# Antibody side chains at an RNA polymerase II subunit interface

This site asks a binder to handle opposite charges at close quarters. An arginine sits among several glutamates, beside hydrophobic side chains and the exposed backbone of a short loop between helices. The target is the putative 16 kDa subunit of DNA-directed RNA polymerase II from Apicomplexa, and the binder is an antibody Fv. Every structure and every verdict on binding here comes from computation, not from experiment.

Target sequence: MYVRMYVYICIYVFAYICTYMWGMFSFAEFKNCKCLNLCELQLILGDQLRLTSKRNEEAQALIKSSFDYASKFATIKNRSSIVDVRTNLERIGELHEYEIAMLVNLLPKTILEARYFIPSLIRLNDEILNSILEHLISYKMYVS

Starting design: VH: QVQLQESGPGLVKPSQTLSLTCSFSGFSLSLDLVNVGWIRQPSGKGLEWLAYIRSYDNIYYNPSLKSRLTISKDTSKNQVSLKITSVTAADTAVYFCARIKYNSFDYWGQGTLVTVSS VL: DIQMTQSTSSLSASVGDRVTITCRASQRIQKWLAWYQQKPGKAVKLLIYYAKILQSGVPSRFSGSGSGTDYTLTISSLQQEDFATYFCQQNLGQTPTFGQGTKLEIK

The predicted pose of the binder on its target:
């Protein structure tokens, strides 16, 4: 059980996080979420660690380990910026949940880099994809 | 071709719930990764965004109106609905639905006038 | 919320004129700005998105420019059908907001 959850919250399997976590946990604020990025996962796990209700020691340790991993690799730290970037990317349209999550997790600098890691982005016009990338980087700079 | 059309009650009494429906064609909310939103315009005044809904059921509301708004979709009928509770004369406006692509409202309905009066 | 200001509420011009409409944002919006045309009894029409990209089906006499907080819509040779109200809209922020509009009237 816990080994499978840990694997699913790794960067390579984050696209499956919503399905697996739905079966293992109740996450009211993410009940309809299709994919989480690492920044969002960090926020959720951090909130879970701060709850007064108790879990068994094994579950608490796994949540803590997963939180530490997500926190290490989260690209955006500010809670309001993490929410804002998802809202903006969803409003653009033309982006799958997986693509949104990967864009936030990687913050690619160039079209070439973005399409290398996310090949499905080839379908977007170059100028639009550039504007998406510039917008993403502004969230990191805007709040720091 | 992309088309959207609003339908609504025309006249609503104060304190009642205003219900609006957007019927669209030429795209699919579930297949085309686009969003649908609602904008209103009181007579002789500017445009005010109300809400949008995404193909993945993510919902966003204008914060100033959030407590009174409910947006929903029926993807099988190509419809998006908006409800506004506890209406007052300030809710008298032309109501538009529009498709959202690249953060812009690229296609709009013609609008439907809703008047709130006793 | 990011406020959008169109300082000119009404403009008069003749067919064939070059017309410029301005829009200012309360903070930098990184070219995430759209221009719309509204005529009475007609659906609102998107003209320009991302400050300068022309929407499909919009005549090439329309162009957009600007950066930071200051943006413009230009109509290079005004036609009879271009008399309308023009709105700018920012879409960088979480809440999209619109300018008050600039009405373009026959001189």
């Amino acid at each position: 059980m816990y080994v499978r959850m840990y694997v699913y919250i790794c960067i390579y399997v984050f696209a499956y996080i919503c399905t697996y976590m739905w079966g293992m946990f109740s996450f009211a604020e993410f009940k309809n979420c299709k994919c989480l990025n690492l920044c969002e996962l960090q926020l959720i796990l951090g909130d879970q660690l701060r709850l007064t209700s108790k879990r068994n020691e094994e579950a608490q340790a796994l949540i803590k380990s997963s939180f530490d991993y997500a926190s290490k690799f989260a690209t955006i730290k500010n809670r309001s910026s993490i929410v804002d970037v998802r809202t903006n990317l969803e409003r653009i349209g033309e982006l799958h949940e997986y693509e949104i999550a990967m864009l936030v997790n990687l913050l690619p600098k160039t079209i070439l880099e973005a399409r290398y890691f996310i090949p499905s982005l080839i379908r977007l016009n170059d100028e639009i994809l550039n504007s998406i990338l510039e917008h993403l980087i502004s969230y990191k700079m805007y709040v720091s | 071709q992309v088309q959207l059309q609003e339908s609504g009650p025309g006249l609503v009494k104060p304190s009642q719930t205003l219900s609006l429906t957007c019927s669209f064609s030429g795209f699919s909310l579930s297949l085309d990764l686009v969003n649908v939103g609602w904008i209103r315009q009181p007579s002789g005044k500017g445009l005010e965004w109300l809400a949008y809904i995404r193909s993945y059921d993510n919902i966003y509301y204008n914060p100033s109106l959030k407590s009174r708004l409910t947006i929903s979709k029926d993807t099988s009928k190509n419809q998006v609905s908006l409800k506004i509770t506890s209406v007052t004369a300030a809710d008298t406006a032309v109501y538009f639905c529009a498709r959202i692509k690249y953060n812009s409202f690229d296609y709009w309905g013609q609008g439907t006038l809703v008047t709130v009066s006793s | 919320d990011i406020q959008m200001t169109q300082s000119t509420s009404s403009l008069s011009a003749s067919v064939g004129d070059r017309v410029t409409i301005t829009c200012r944002a309360s903070q930098r919006i990184q070219k995430w700005l759209a221009w719309y045309q509204q005529k009475p009894g007609k659906a609102v029409k998107l003209l320009i998105y991302y400050a300068k990209i022309l929407q499909s089906g919009v005549p090439s006499r329309f162009s957009g420019s600007g950066s930071g907080t200051d943006y413009t819509l230009t109509i290079s040779s005004l036609q009879q059908e271009d008399f309308a109200t023009y709105f700018c809209q920012q879409n960088l922020g979480q809440t999209p907001t619109f300018g008050q509009g600039t009405k373009l009237e026959i001189k």

Binder residues are marked heavy or light, and numbering runs sequentially along each chain instead of following an antibody scheme. Each step is made on the running best and compared with it.

## 1. Heavy L33->S + heavy N103->W + light P96->K

With these three changes, predicted affinity falls. In the starting design, heavy L33 in CDR-H1 lies against target E94, L95 and H96. Heavy N103 in CDR-H3 rests on target R91 and I92, and light P96 in CDR-L3 grazes target R91. The variant has no reliable modelled placement, and no single change can be blamed.

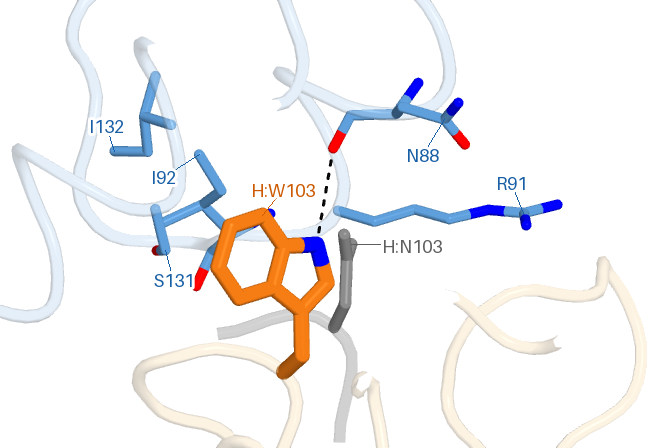
Heavy N103->W near target N88, R91 and I92, with the old side chain gray, the new one orange and target residues blue. Each close-up shows one of several predicted models, with close polar atoms joined by dashes; some don't hold up in repeat predictions, and the text doesn't count them.

## 2. Light T95->W

Tryptophan at this CDR-L3 position leaves predicted affinity about level. The threonine has no lasting contact with the target, and the much larger ring only brushes target R91. Elsewhere, heavy R54 loses its salt bridge to target E97. The extra bulk seems to find little to bury, and the change is not kept.

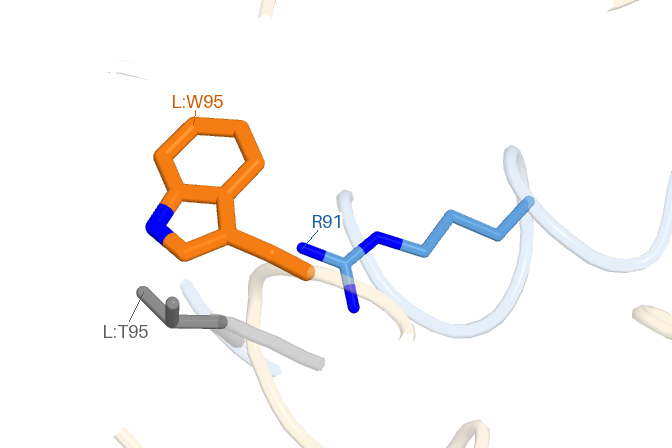
Light T95->W beside target R91.

## 3. Heavy N103->Y

The tyrosine variant is predicted to bind more weakly. The asparagine fits against target R91 and I92 and hydrogen-bonds to the latter's backbone, whereas tyrosine yields no dependable arrangement of the complex. An aromatic ring may be too large for a space that suits a short amide.

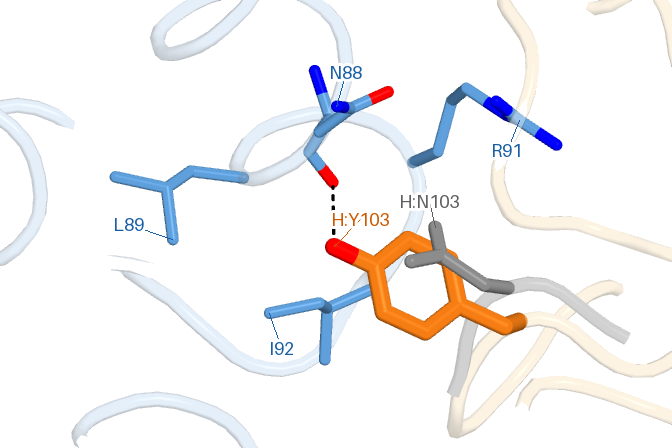
Heavy N103->Y with target N88, L89, R91 and I92.

## 4. Heavy Y102->F

Removing this CDR-H3 hydroxyl has a negative predicted effect. Heavy Y102 pairs its backbone with that of target I92 and lies against target I92, E94 and I128. Phenylalanine could in principle do both, yet its placement is uncertain. The contacts do not explain the preference for tyrosine.

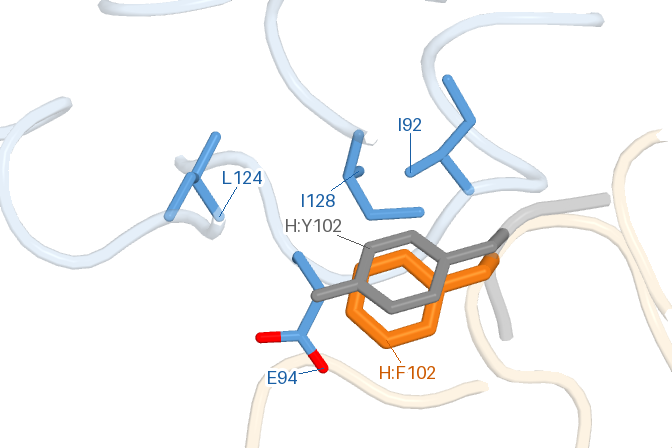
Heavy Y102->F among target I92, E94, L124 and I128.

## 5. Heavy Y56->L + heavy N103->Y + light L92->I

This combination ranks worse. Beforehand, heavy Y56 in CDR-H2 leans on target K34 and E97, heavy N103 bonds to the target I92 backbone, and light L92 skims target N88, R91 and H135. No trustworthy structure emerges afterwards. Heavy N103->Y is unfavorable alone, so little can be learned about its companions.

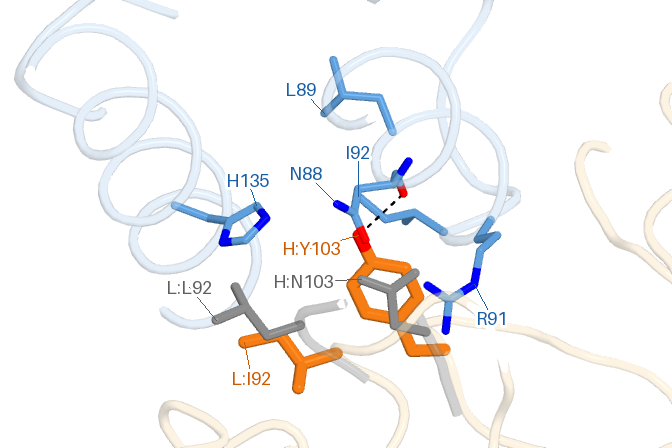
Heavy N103->Y + light L92->I near target N88, R91, I92 and H135.

## 6. Heavy Y56->F

Predicted affinity decreases with phenylalanine here. The tyrosine contacts target K34 and E97, and without its hydroxyl the binder cannot be placed with confidence. A polar ring tip may suit these charged surroundings, which at this stage include heavy R54. The starting design remains the running best.

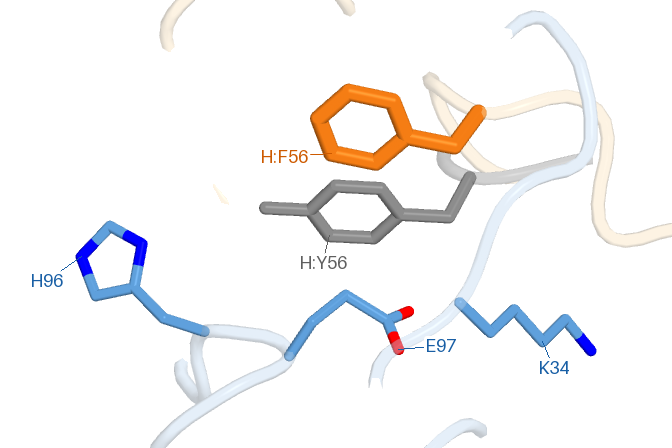
Heavy Y56->F with target K34, H96 and E97.

## 7. Light P96->L

Leucine makes predicted affinity rise, and this variant becomes the running best. Where proline hardly reaches target R91, leucine packs against it, plausibly covering the nonpolar stem of the arginine.

The surrounding contacts also adjust. Heavy N103 gives up its bond to the target I92 backbone and pairs backbones with target R91. Light K31 gains a salt bridge to target E134, and light W32 a hydrogen bond to target H135. Heavy N58 loses its bond to target E90, and heavy Y102 its packing against target I92.

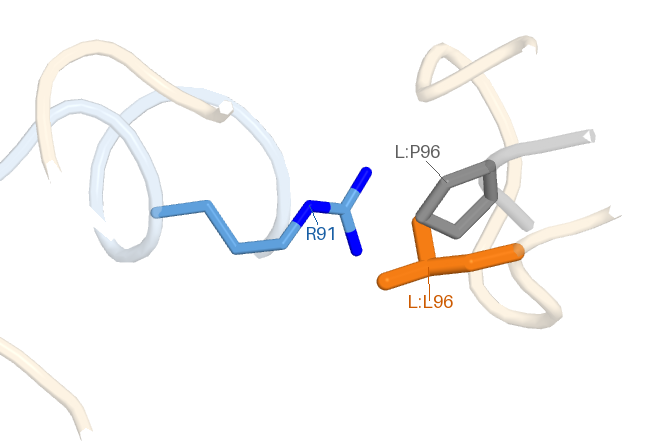
Light P96->L next to target R91.

## 8. Light Q94->N

The shorter amide in CDR-L3 ranks worse and is dropped. Glutamine rests against target T87, while asparagine instead hydrogen-bonds to target D84. Light K52 and I53 gain contacts with target E127 and I128 respectively, but heavy N103 loses its hydrogen bonds to target R91, and light K31 its salt bridge to target E134. The new contacts apparently do not repay those losses.

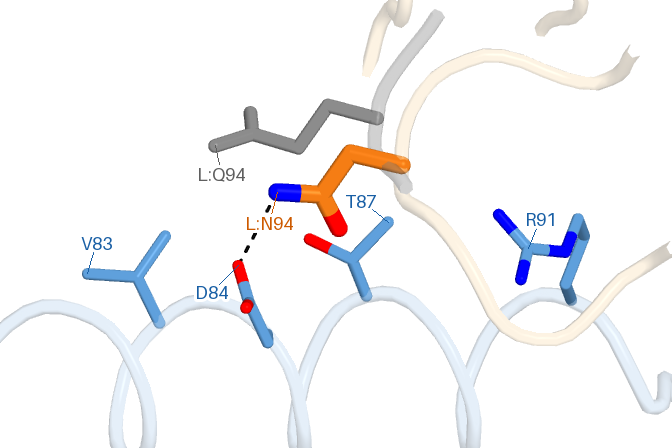
Light Q94->N with target V83, D84, T87 and R91.

## 9. Heavy R54->S + heavy Y56->F + light N91->A

This variant is predicted to bind more tightly, and all three changes are carried forward. Heavy S54 still touches target E90 but lacks the arginine's salt bridges to target E90 and E97. At heavy 56, tyrosine contacts target N32 and E97 and bonds to the latter's backbone, while phenylalanine settles against target E90, H96, E97 and I100. Light A91 keeps a backbone hydrogen bond to target R91 and adds one to target N88. Heavy N58 regains its bond to target E90, and heavy N103 bonds to the target N88 backbone.

Heavy Y56->F ranks worse alone in step 6, so context may matter: perhaps the smaller serine makes room for the ring. The gain cannot be assigned to any one change.

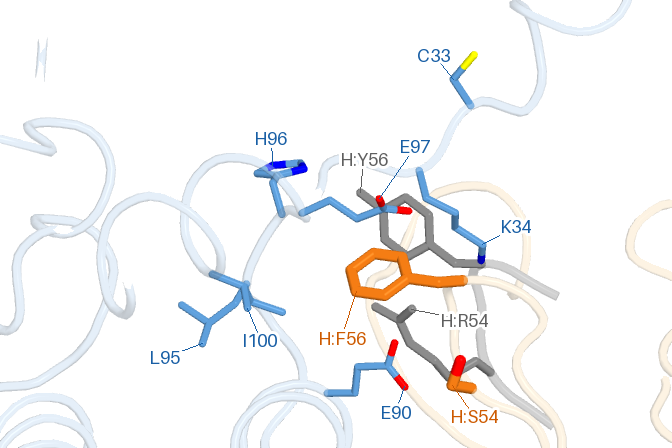
Heavy R54->S + heavy Y56->F near target E90, H96, E97 and I100.

## 10. Light I53->H + light Q94->N + light L96->G

Predicted affinity falls sharply with this set. In the running best, light I53 in CDR-L2 contacts target E127, light Q94 meets target T87, and light L96 covers target R91. The variant has no reliably modelled complex. Light Q94->N is unfavorable by itself, and glycine removes the side chain introduced in step 7, so both are suspects. The histidine's share is unknown.

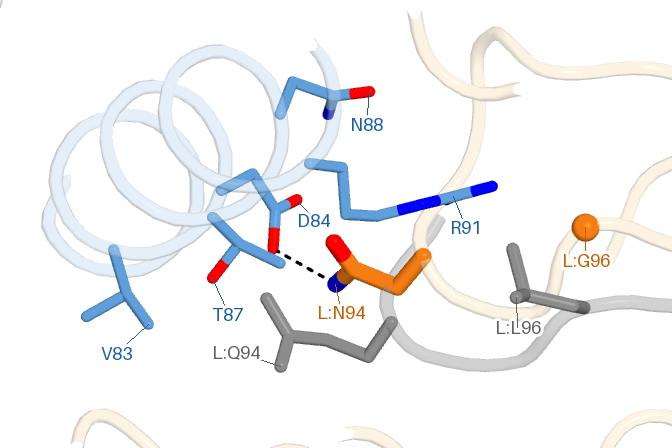
Light Q94->N + light L96->G with target D84, T87, N88 and R91.

## 11. Light G93->D

The predicted effect of aspartate in this part of CDR-L3 is strongly negative. The backbone hydrogen bond to target R91 is present with either residue, so the contacts do not account for the drop. Glycine may allow a loop shape or close approach that a charged side chain makes costly.

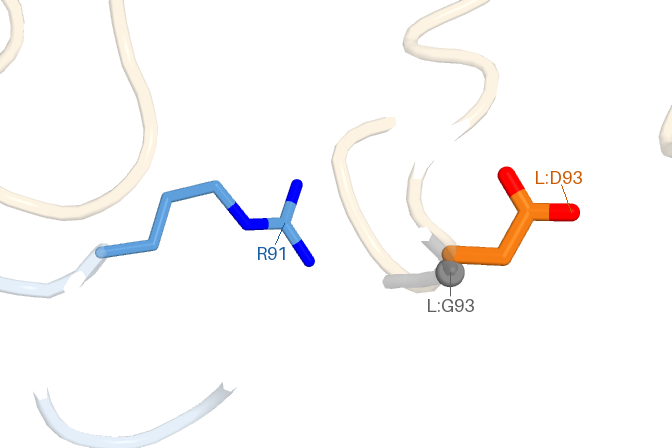
Light G93->D beside target R91, with the old binder laid onto the new pose.

## 12. Light W32->L

Predicted affinity increases with leucine in CDR-L1, giving a new running best. Tryptophan touches target I92 and H135 and hydrogen-bonds to the histidine, while leucine keeps only the packing against target H135. Nearby, light Q30 now meets target H135, heavy N103 packs against target N88, and heavy Y102 pairs backbones with target R91.

The costs are the backbone bond from heavy L33 to target E94, the contact of light Y49 with target I128, and the bond from light Y50 to target E134. A smaller side chain may let CDR-H3 seat more closely.

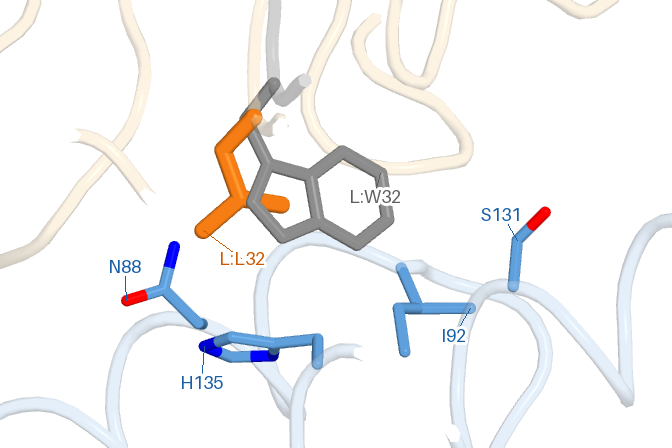
Light W32->L among target N88, I92, S131 and H135.

## 13. Heavy S54->D

This variant ranks about the same, so serine stays. Serine now has only glancing contact with target E90, and aspartate puts a negative charge close to that glutamate. Heavy F56 loses contact with target H96, heavy Y60 its bond to target E90, and heavy Y102 its backbone pairing with target R91. These losses suggest a penalty, and the contacts do not show why none appears.

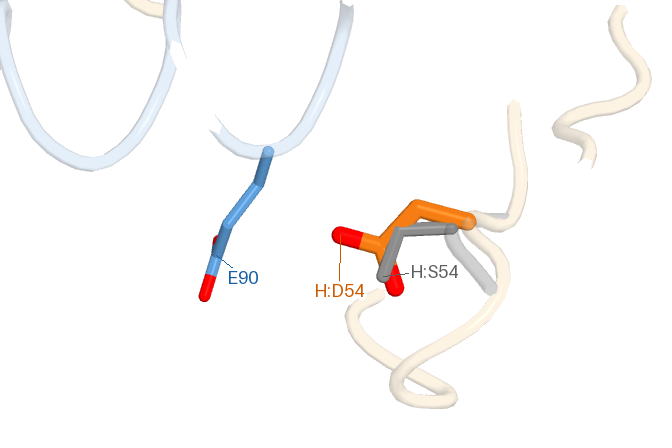
Heavy S54->D next to target E90.

## 14. Heavy N103->R

With arginine, the design is predicted to bind far more weakly. The asparagine now nestles against target N88 and R91 and hydrogen-bonds to both. Arginine touches target R91 and I92, but brings its positive charge close to that of target R91, and the binder shifts. Heavy N35 moves its bond from the backbone of target E90 to that of target I92, heavy Y52 switches to the target R91 backbone, and heavy L33 leaves target L95. Excess size would fit every replacement tried here, with repulsion probably adding to arginine's penalty.

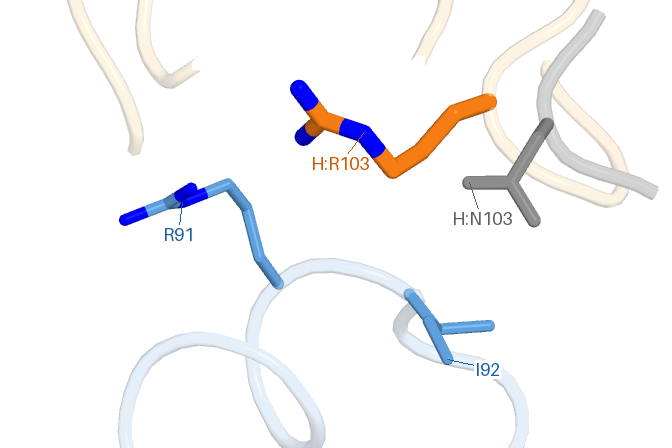
Heavy N103->R near target R91 and I92, with the old binder superimposed on the new pose.

## The overall best design

The design from step 12 is the best of the series and ranks far better than the start, with a confidently predicted interface. It carries heavy R54->S + heavy Y56->F + light W32->L + light N91->A + light P96->L.

Final design: VH: QVQLQESGPGLVKPSQTLSLTCSFSGFSLSLDLVNVGWIRQPSGKGLEWLAYISSFDNIYYNPSLKSRLTISKDTSKNQVSLKITSVTAADTAVYFCARIKYNSFDYWGQGTLVTVSS VL: DIQMTQSTSSLSASVGDRVTITCRASQRIQKLLAWYQQKPGKAVKLLIYYAKILQSGVPSRFSGSGSGTDYTLTISSLQQEDFATYFCQQALGQTLTFGQGTKLEIK

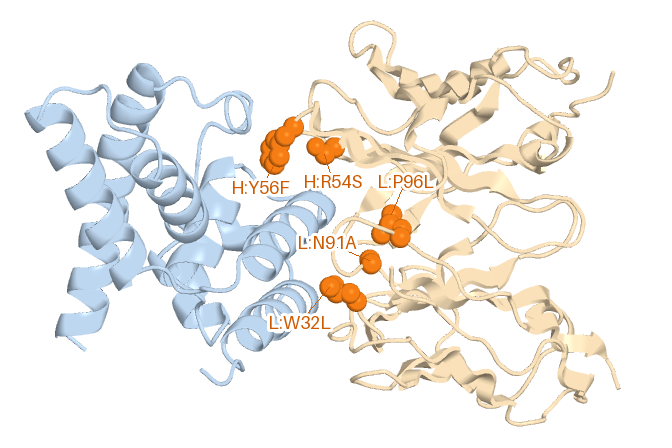
The whole final complex, with the target pale blue, the binder pale orange and side chains that differ from the start as orange spheres.

## What this target wants from a binder

The predictions favor enclosing target R91 with neutral groups: a compact amide at heavy 103, leucine at light 96, and backbone hydrogen bonds from light A91 and G93, which also reach target N88. They prefer tyrosine at heavy 102 against target I92 and I128, glutamine at light 94 against target T87, and leucine over tryptophan at light 32 beside target H135.

On the acidic side, heavy N35, N58 and Y60 hydrogen-bond to target E90, and heavy K101 pairs with target E94, though none of these is varied here. Phenylalanine at heavy 56 is favored in company with heavy S54 and light A91, a combination that does without the arginine's salt bridges.

The predictions argue against bulky or positive residues at heavy 103, aspartate at light 93, a shortened amide at light 94, and removal of the heavy Y102 hydroxyl.